# Swapping residues on a nanobody against CutA

The target is the periplasmic divalent cation tolerance protein CutA, from Alphaproteobacteria.

Target sequence: MTEAAKGVIVLYTTWPDRESVERAAGRLLEDRLIACANILGESRSIYRWEGEVQSEREIIALFKTSAGAAERTRDALLALHPYDEPCILALESTAPLSASGFTDWVREQTA

Starting nanobody, numbered sequentially along the chain: QVQLQESGGGLVQPGGSLRLSCAASGTIRSLYYMGWYRQAPGKERELVASILGEDYPRYAESVEGRFTISRDNVKNTLYLQMNSLKPEDTAMYYCRDYKTDSWGQGTQVTVSS

Backbone model:
Amino acid sequence: MTEAAKGVIVLYTTWPDRESVERAAGRLLEDRLIACANILGESRSIYRWEGEVQSEREIIALFKTSAGAAERTRDALLALHPYDEPCILALESTAPLSASGFTDWVREQTA
Amino acid sequence: QVQLQESGGGLVQPGGSLRLSCAASGTIRSLYYMGWYRQAPGKERELVASILGEDYPRYAESVEGRFTISRDNVKNTLYLQMNSLKPEDTAMYYCRDYKTDSWGQGTQVTVSS
């Protein structure tokens, strides 16, 4: 098993509302695309749009998946997300520094 | 908004086959992530199969090897090919679009001798 195949991939995402992210998390769990989702509280997104600085309320969610399921999980998130160009960033974990029981569990849940 | 209509159900003998169709209409966006569910009398609605795009079908263990989910992007239609049908497959079958969380009205499948 390659080093990348051992690590957890965390998909960092932002969402316009709790209903959409909770629906997506449930779907992804049912299709075994993620092992778990951490849905954080509200955040303030500050960004430039059409020349003006904007401020919006969003919800951050972290989806834990395996390297083997990450591409399918990205594609599912793109299909489920309310935005046309959503924030979906893949973050690699450092497998030797991660708890092996947890990373094994993530691979098992997404097999 | 999307509207879903199932068809293709009916009465069939054990071991027989049926193909269910789910046609989508209304305000159409790409229906990329969809699934089939069924509900027998007195039971909870359960997932039968789901499909992400054309390449990632997934099946409930009870139907794997017997049912095939597929879609036709030109016709905007989701299919469920059901082979080797058993009496326990008797149920109302529903399609679902996951992006909009929309359901069809259902089509009845009855498997009996």
């Amino acid at each position: 098993m390659t080093e990348a195949a051992k690590g957890v991939i965390v998909l960092y995402t932002t969402w316009p509302d709790r209903e959409s992210v909770e629906r997506a998390a449930g779907r992804l769990l049912e299709d075994r695309l993620i092992a778990c989702a951490n849905i954080l509280g509200e955040s303030r997104s500050i960004y430039r749009w059409e020349g003006e600085v904007q401020s919006e309320r969003e919800i951050i969610a972290l989806f834990k998946t395996s390297a083997g399921a990450a591409e399918r999980t990205r594609d599912a998130l793109l299909a489920l997300h309310p935005y046309d160009e959503p924030c979906i960033l893949a973050l690699e974990s450092t497998a030797p520094l991660s708890a092996s029981g947890f990373t094994d569990w993530v691979r098992e849940q997404t097999a | 908004q999307v509207q879903l209509q199932e068809s293709g159900g009916g009465l069939v003998q054990p071991g027989g086959s049926l193909r269910l169709s789910c046609a989508a209409s209304g305000t159409i966006r790409s229906l990329y992530y969809m699934g089939w569910y069924r509900q027998a009398p007195g039971k909870e609605r359960e997932l039968v199969a789901s499909i992400l795009g054309e390449d990632y079908p997934r099946y409930a263990e009870s139907v794997e090897g017997r049912f095939t989910i597929s879609r036709d992007n030109v016709k905007n239609t989701l299919y469920l090919q059901m082979n080797s049908l058993k009496p326990e497959d008797t149920a109302m079958y529903y399609c679902r679009d996951y992006k909009t969380d929309s359901w069809g009205q259902g089509t009845q499948v009855t498997v009996s001798s």

All structures and binding outcomes here are computer predictions, not measurements.

## Round 1: Y56E

The binder's Y56, in CDR2, rests against the target's R72. With glutamate in its place, the design ranks far worse, and the starting nanobody remains the current lead.

The model can no longer place the binder with confidence. An acid beside an arginine looks attractive, but the tyrosine ring probably supplies a broad contact surface that a small, charged side chain cannot replace.

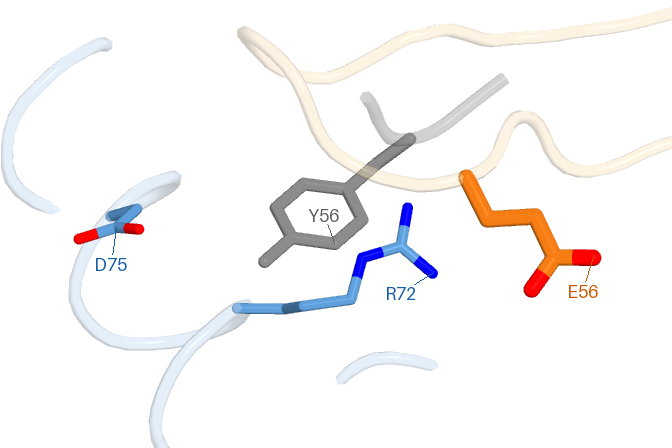
Y56E near the target's R72 and D75, with the old side chain in gray, the new one in orange and target residues in blue. Dashes in these pictures mark polar contacts in a single prediction; the discussion ignores those that don't recur across predictions.

## Round 2: Y32Q, E54D, Y56F and Y98F

In CDR1, Y32 touches the target's A79. In CDR2, E54 has no consistent partner and Y56 lies against the target's R72. In CDR3, Y98 both leans on and hydrogen-bonds to the target's R27. Computed binding goes up, and all four swaps enter the current lead.

Q32 still touches A79, and D54 stays unengaged. F56 keeps R72 and adds the target's L33, while F98 keeps its contact with R27 without the hydrogen bond. No single swap can take the credit, but both rings evidently manage without a hydroxyl.

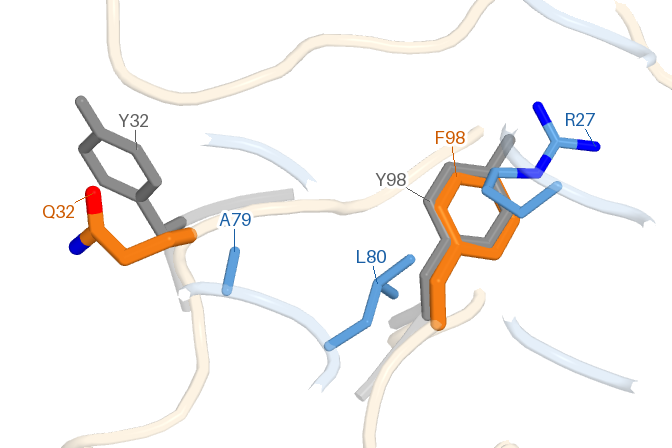
Y98F and Y32Q with the target's R27, A79 and L80.

## Round 3: S30P

The binder's S30 sits in CDR1 and makes no lasting contact with CutA. The proline version is predicted to bind better and becomes the current lead.

P30 has no regular partner either, so contacts do not explain the gain. Proline restricts the backbone and may hold CDR1 in a useful shape.

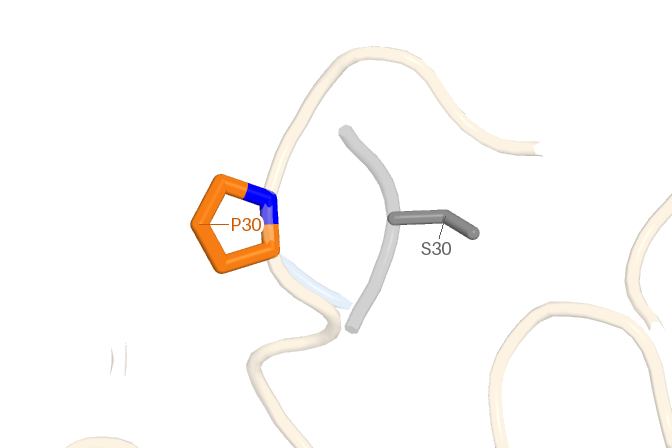
S30P, with the old binder laid onto the new pose and no target residue close enough to draw.

## Round 4: Y33L, L52P, F56R and F98Y

The binder's Y33, in CDR1, nestles among the target's R27, D31, A76, A79 and L80 and hydrogen-bonds to D31. L52, in CDR2, covers the target's D75 and A76, while F56 touches its L33 and R72, and F98 its R27. The predicted effect is strongly negative, so the current lead stands.

The nanobody docks differently. Its new leucine touches D75, A76 and A79, P52 reaches only D75, and R56 lands near the target's like-charged R74. Y98 takes over much of Y33's former site, including the hydrogen bond to D31. That substitute arrangement seems a poor one, though the blame cannot be pinned on one swap.

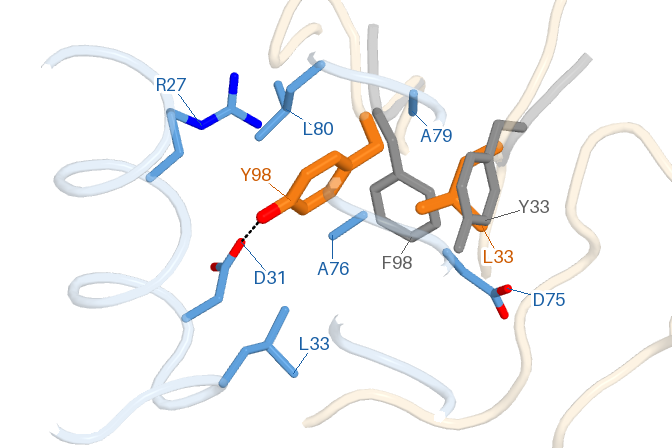
Y33L and F98Y, with the old binder laid onto the new pose, among the target's R27, D31, L33, D75, A76, A79 and L80.

## Round 5: F98I

The binder's F98 lies against the target's R27. Isoleucine here ranks far worse and is dropped.

No reliable binding arrangement emerges. Being hydrophobic is apparently not enough: a flat aromatic face can lie along an arginine in a way that a branched side chain cannot.

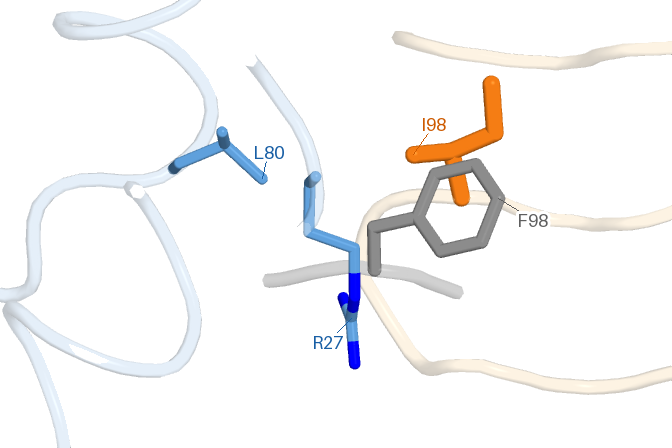
F98I beside the target's R27 and L80.

## Round 6: L52Q, D55E, F56Y and R58N

All four positions are in CDR2. L52 touches the target's D75 and A76, D55 forms a salt bridge with its R72, and F56 meets its L33 and R72. R58 rests against the target's D31 and R32, gripping D31 through a salt bridge and a backbone hydrogen bond. Computed binding falls sharply, and none of these swaps is kept.

Q52 touches A76 and hydrogen-bonds to R72's backbone, Y56 retains only R72, and N58 hydrogen-bonds to D31. E55 has no stable partner. Both salt bridges are gone, and the new hydrogen bonds may be too little compensation, but the individual effects cannot be separated.

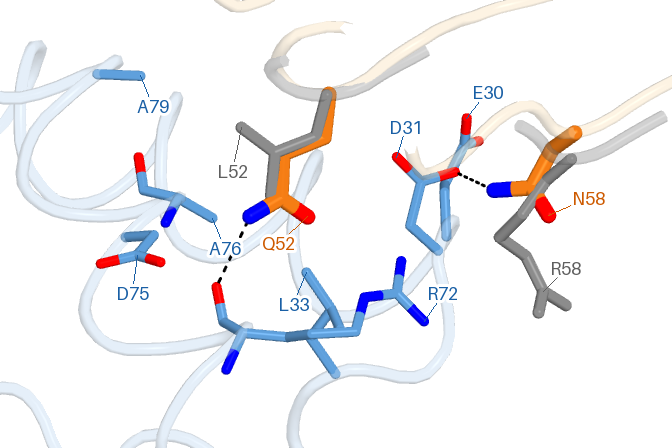
L52Q and R58N with the target's E30, D31, L33, R72, D75, A76 and A79.

## Round 7: L52E

The binder's L52 sits against D75 and A76 on a target helix. With glutamate, the design is predicted to bind much worse, leaving the current lead in place.

The docking becomes too uncertain to read contacts from. The swap would put a negative charge beside D75 and take a nonpolar cover off A76, and either could be costly.

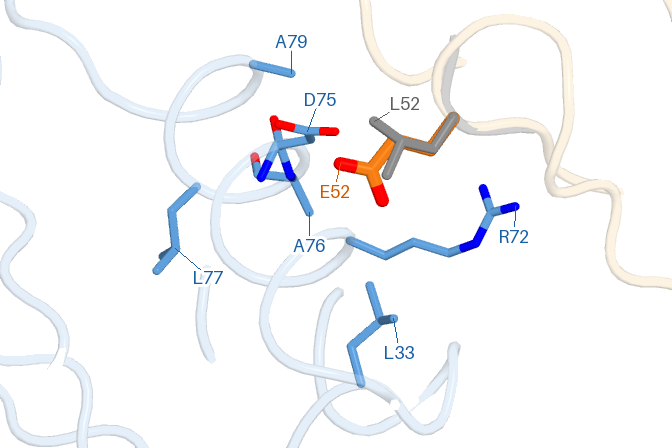
L52E, with the variant laid onto the earlier pose, near the target's L33, R72, D75, A76, L77 and A79.

## Round 8: R58W

The binder's R58 pairs with the target's D31, although this brings it close to the like-charged R32. Tryptophan has a large negative predicted effect and is not carried forward.

The model finds no convincing fit. Any relief from repulsion by R32 is probably outweighed by losing the salt bridge and fitting a bulky ring into a polar spot.

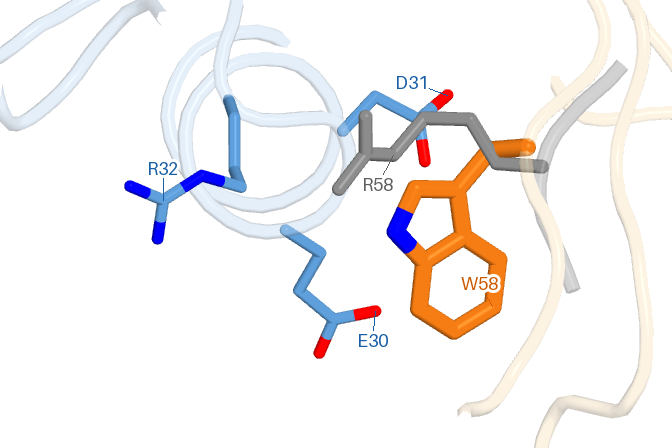
R58W next to the target's E30, D31 and R32.

## Round 9: F98D

This round returns to the binder's F98, whose ring contacts the target's R27. Computed binding drops steeply with aspartate, and the phenylalanine stays.

Aspartate could in principle pair with R27, yet no trustworthy complex results. Together with F98I, this suggests that the ring matters more here than an opposite charge.

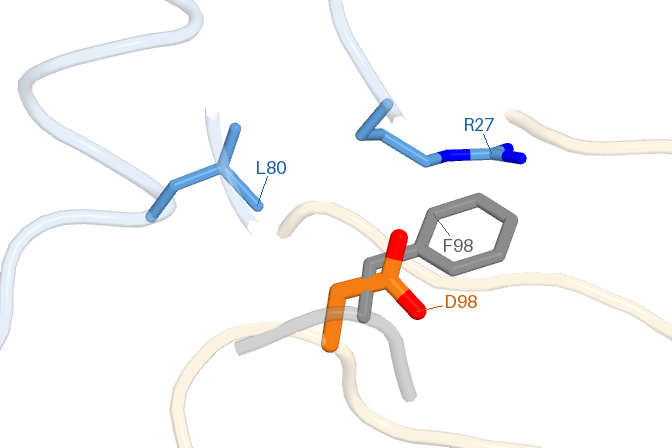
F98D beside the target's R27 and L80.

## Round 10: Y33W

The binder's Y33 fits between the target's R27, A76, A79 and L80, with a hydrogen bond to D31. The tryptophan variant ranks far below the current lead and is set aside.

Its placement on CutA is uncertain. Tryptophan is aromatic and can donate a hydrogen bond, but it is larger and holds its donor elsewhere, so it likely mismatches this site.

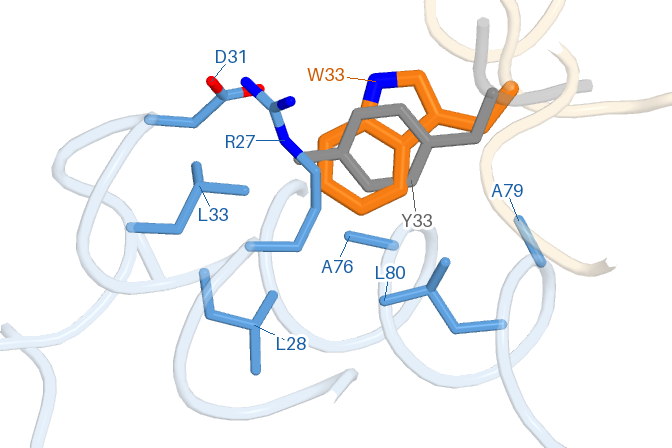
Y33W among the target's R27, L28, D31, L33, A76, A79 and L80.

## Round 11: Y33F

This swap keeps the binder's ring at position 33 and removes only the hydroxyl that bonds to the target's D31. The design is predicted to bind far worse, so tyrosine remains.

Again the model cannot settle on a complex. Such a small chemical change points to that hydrogen bond as an anchor. The same substitution was acceptable at binder positions 56 and 98, so each tyrosine needs judging in its own surroundings.

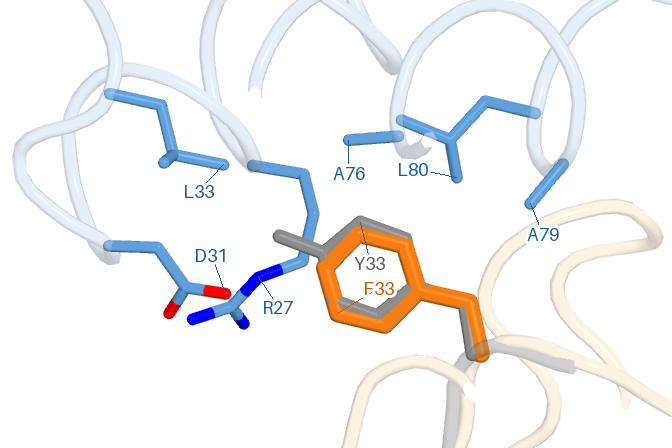
Y33F among the target's R27, D31, L33, A76, A79 and L80.

## Round 12: L52V, D55R, R58K and K99R

The binder's L52 touches the target's D75 and A76, while D55 and R58 form salt bridges with its R72 and D31, respectively. K99, in CDR3, rests on the target's L80. The combination ranks about the same, and the current lead is unchanged.

The pose shifts. V52 and R99 keep their predecessors' contacts, and R55 pairs with the target's E71 while approaching its R74. K58 touches the target's D31, R32 and L33 and bonds to its A111 backbone, but sits near R72.

Elsewhere, the binder's Y37 gains a hydrogen bond to E30 and its L47 meets D31. F56 trades the target's L33 for E71, and Y33 loses R27 and A79. Gains and losses appear to cancel.

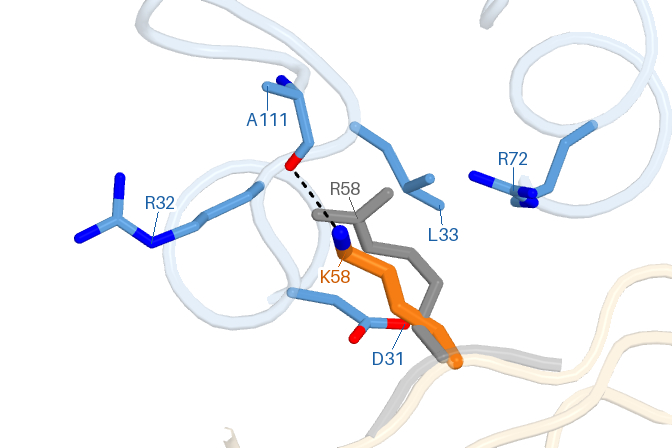
R58K, with the old binder laid onto the new pose, near the target's D31, R32, L33, R72 and A111.

## Round 13: F56Y

The binder's F56 contacts the target's L33 and R72. Restoring the original tyrosine leaves computed binding essentially level, and the current lead keeps phenylalanine.

Y56 holds on to R72 but not L33. Either ring seems to serve, which suggests that this swap alone does not account for the large loss in round 6.

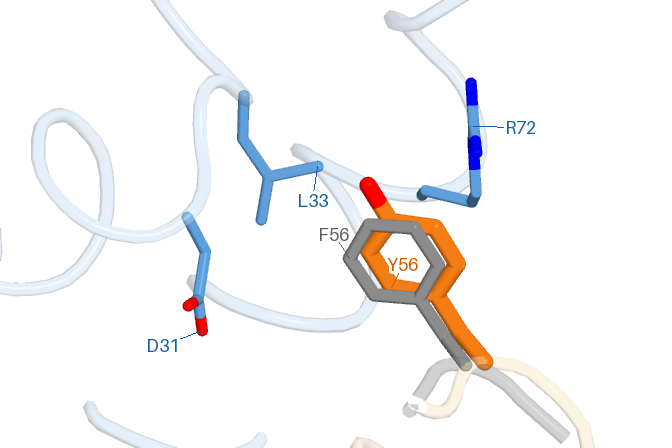
F56Y with the target's D31, L33 and R72.

## Round 14: Y33Q

The binder's Y33 combines a hydrogen bond to the target's D31 with contacts to R27, A76, A79 and L80. The predicted effect of glutamine is heavily negative, and the swap is discarded.

No dependable pose is found. Glutamine offers a hydrogen-bond donor without a ring, and phenylalanine offered a ring without a donor. The site seems to need both, in tyrosine's geometry.

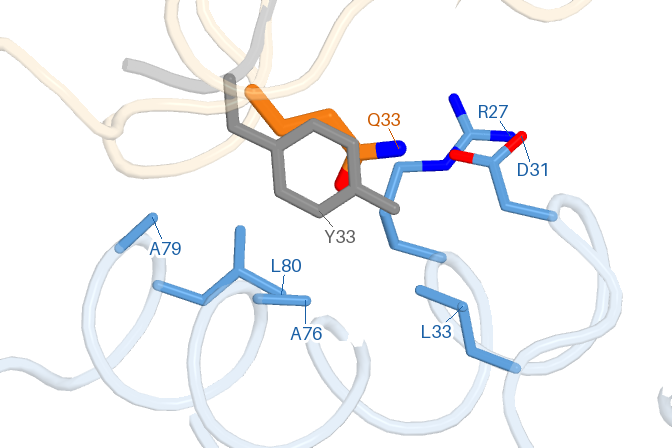
Y33Q, with the variant laid onto the earlier pose, among the target's R27, D31, L33, A76, A79 and L80.

## Round 15: L52H, F56E, F98D and K99V

On the target, L52 touches D75 and A76, F56 touches L33 and R72, F98 touches R27, and K99 touches L80. Changing all four ranks far worse, and the current lead holds.

The predicted complex is too doubtful to interpret. Glutamate at binder position 56 and aspartate at 98 each did badly alone, so this result says little about H52 or V99.

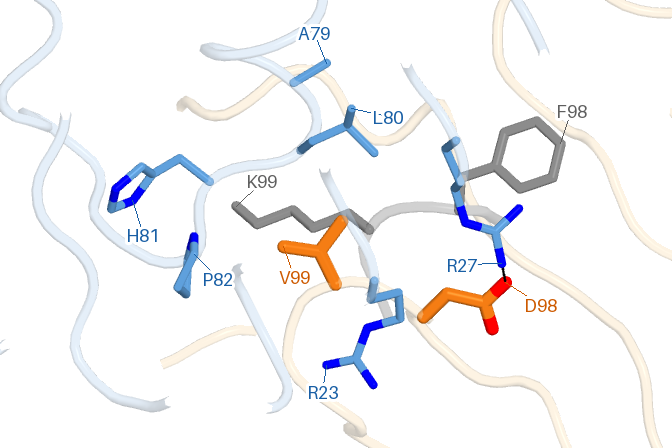
K99V and F98D with the target's R23, R27, A79, L80, H81 and P82.

## Round 16: K99Q

The binder's K99 lays its long side chain against the target's L80. With glutamine, computed binding goes down by a wide margin, and the swap is not adopted.

Q99 only grazes A79 and L80, and a new contact between the binder's L47 and the target's E30 does not make up the difference. Lysine's reach, its positive charge or both probably matter.

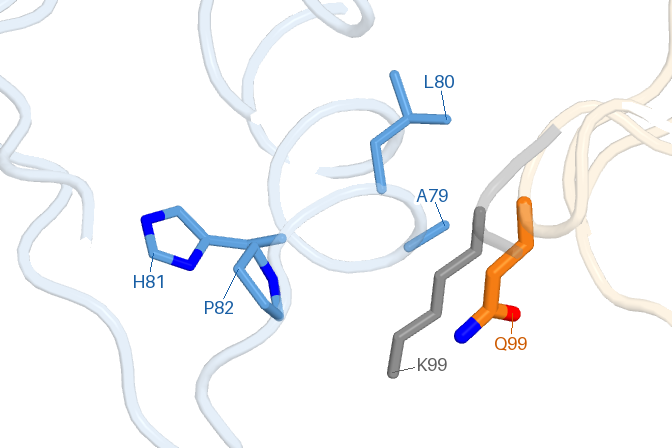
K99Q near the target's A79, L80, H81 and P82.

## Round 17: K99R

Here the binder's K99, still resting on the target's L80, becomes arginine with no accompanying swaps. The design is predicted to bind better and takes over as the current lead.

R99 keeps L80 and adds a backbone hydrogen bond with the target's R23. In CDR1, the binder's R29 gains hydrogen bonds to the target backbone at L78, H81 and P82. Arginine preserves length and charge, and may seat the neighboring loops more favorably. Its benefit was not visible in round 12, where other swaps came with it and the pose moved.

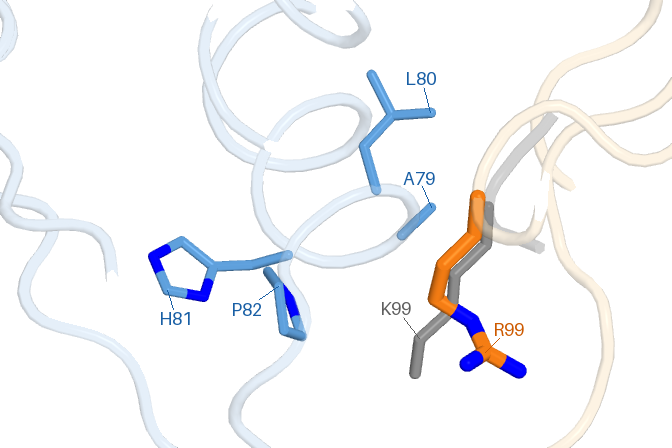
K99R near the target's A79, L80, H81 and P82.

## What CutA wants from a binder

The best design is the one from round 17, carrying S30P, Y32Q, E54D, Y56F, Y98F and K99R. It ranks far better than the start, with a moderately confident predicted interface.

Final sequence: QVQLQESGGGLVQPGGSLRLSCAASGTIRPLQYMGWYRQAPGKERELVASILGDDFPRYAESVEGRFTISRDNVKNTLYLQMNSLKPEDTAMYYCRDFRTDSWGQGTQVTVSS

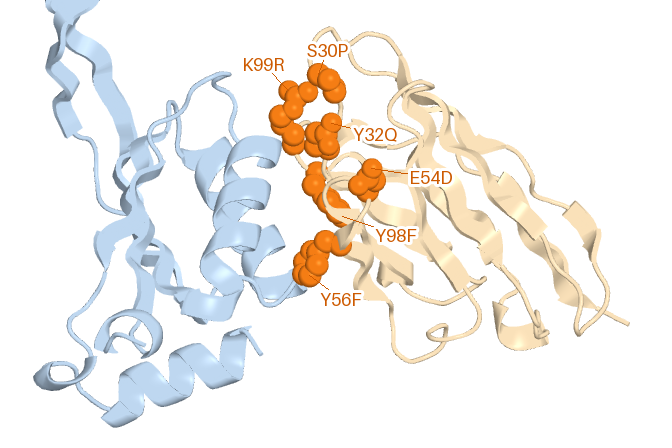
The final complex, with the target in pale blue, the binder in pale orange and side chains that differ from the start as orange spheres.

The predictions favor tyrosine at binder position 33, with its ring among the target's R27, A76, A79 and L80 and its hydroxyl bonded to D31. They also favor aromatic rings against the target's arginines: position 98 on R27, and either phenylalanine or tyrosine at 56 on R72. Position 52 suits a nonpolar side chain over D75 and A76, with leucine retained and valine tolerated in one combination.

Long, positive side chains are favored at binder position 58, by the target's D31, and at 99, by its L80, where arginine beats lysine. Proline at 30 helps without a steady contact. The binder's D55 pairs with R72, though one design ranked level without that bridge. Its R29 bonds to D84 and the nearby target backbone, and Y37 and S50 bond to R27 and D31, but these three were never varied.

The predictions argue against replacing Y33, trading the ring at 56 or 98 for an acid, or using isoleucine at 98. They likewise disfavor glutamate at 52, tryptophan at 58 and glutamine at 99. Although this face of CutA is rich in arginine, the modelled preference at R27 and R72 is to keep a ring against each.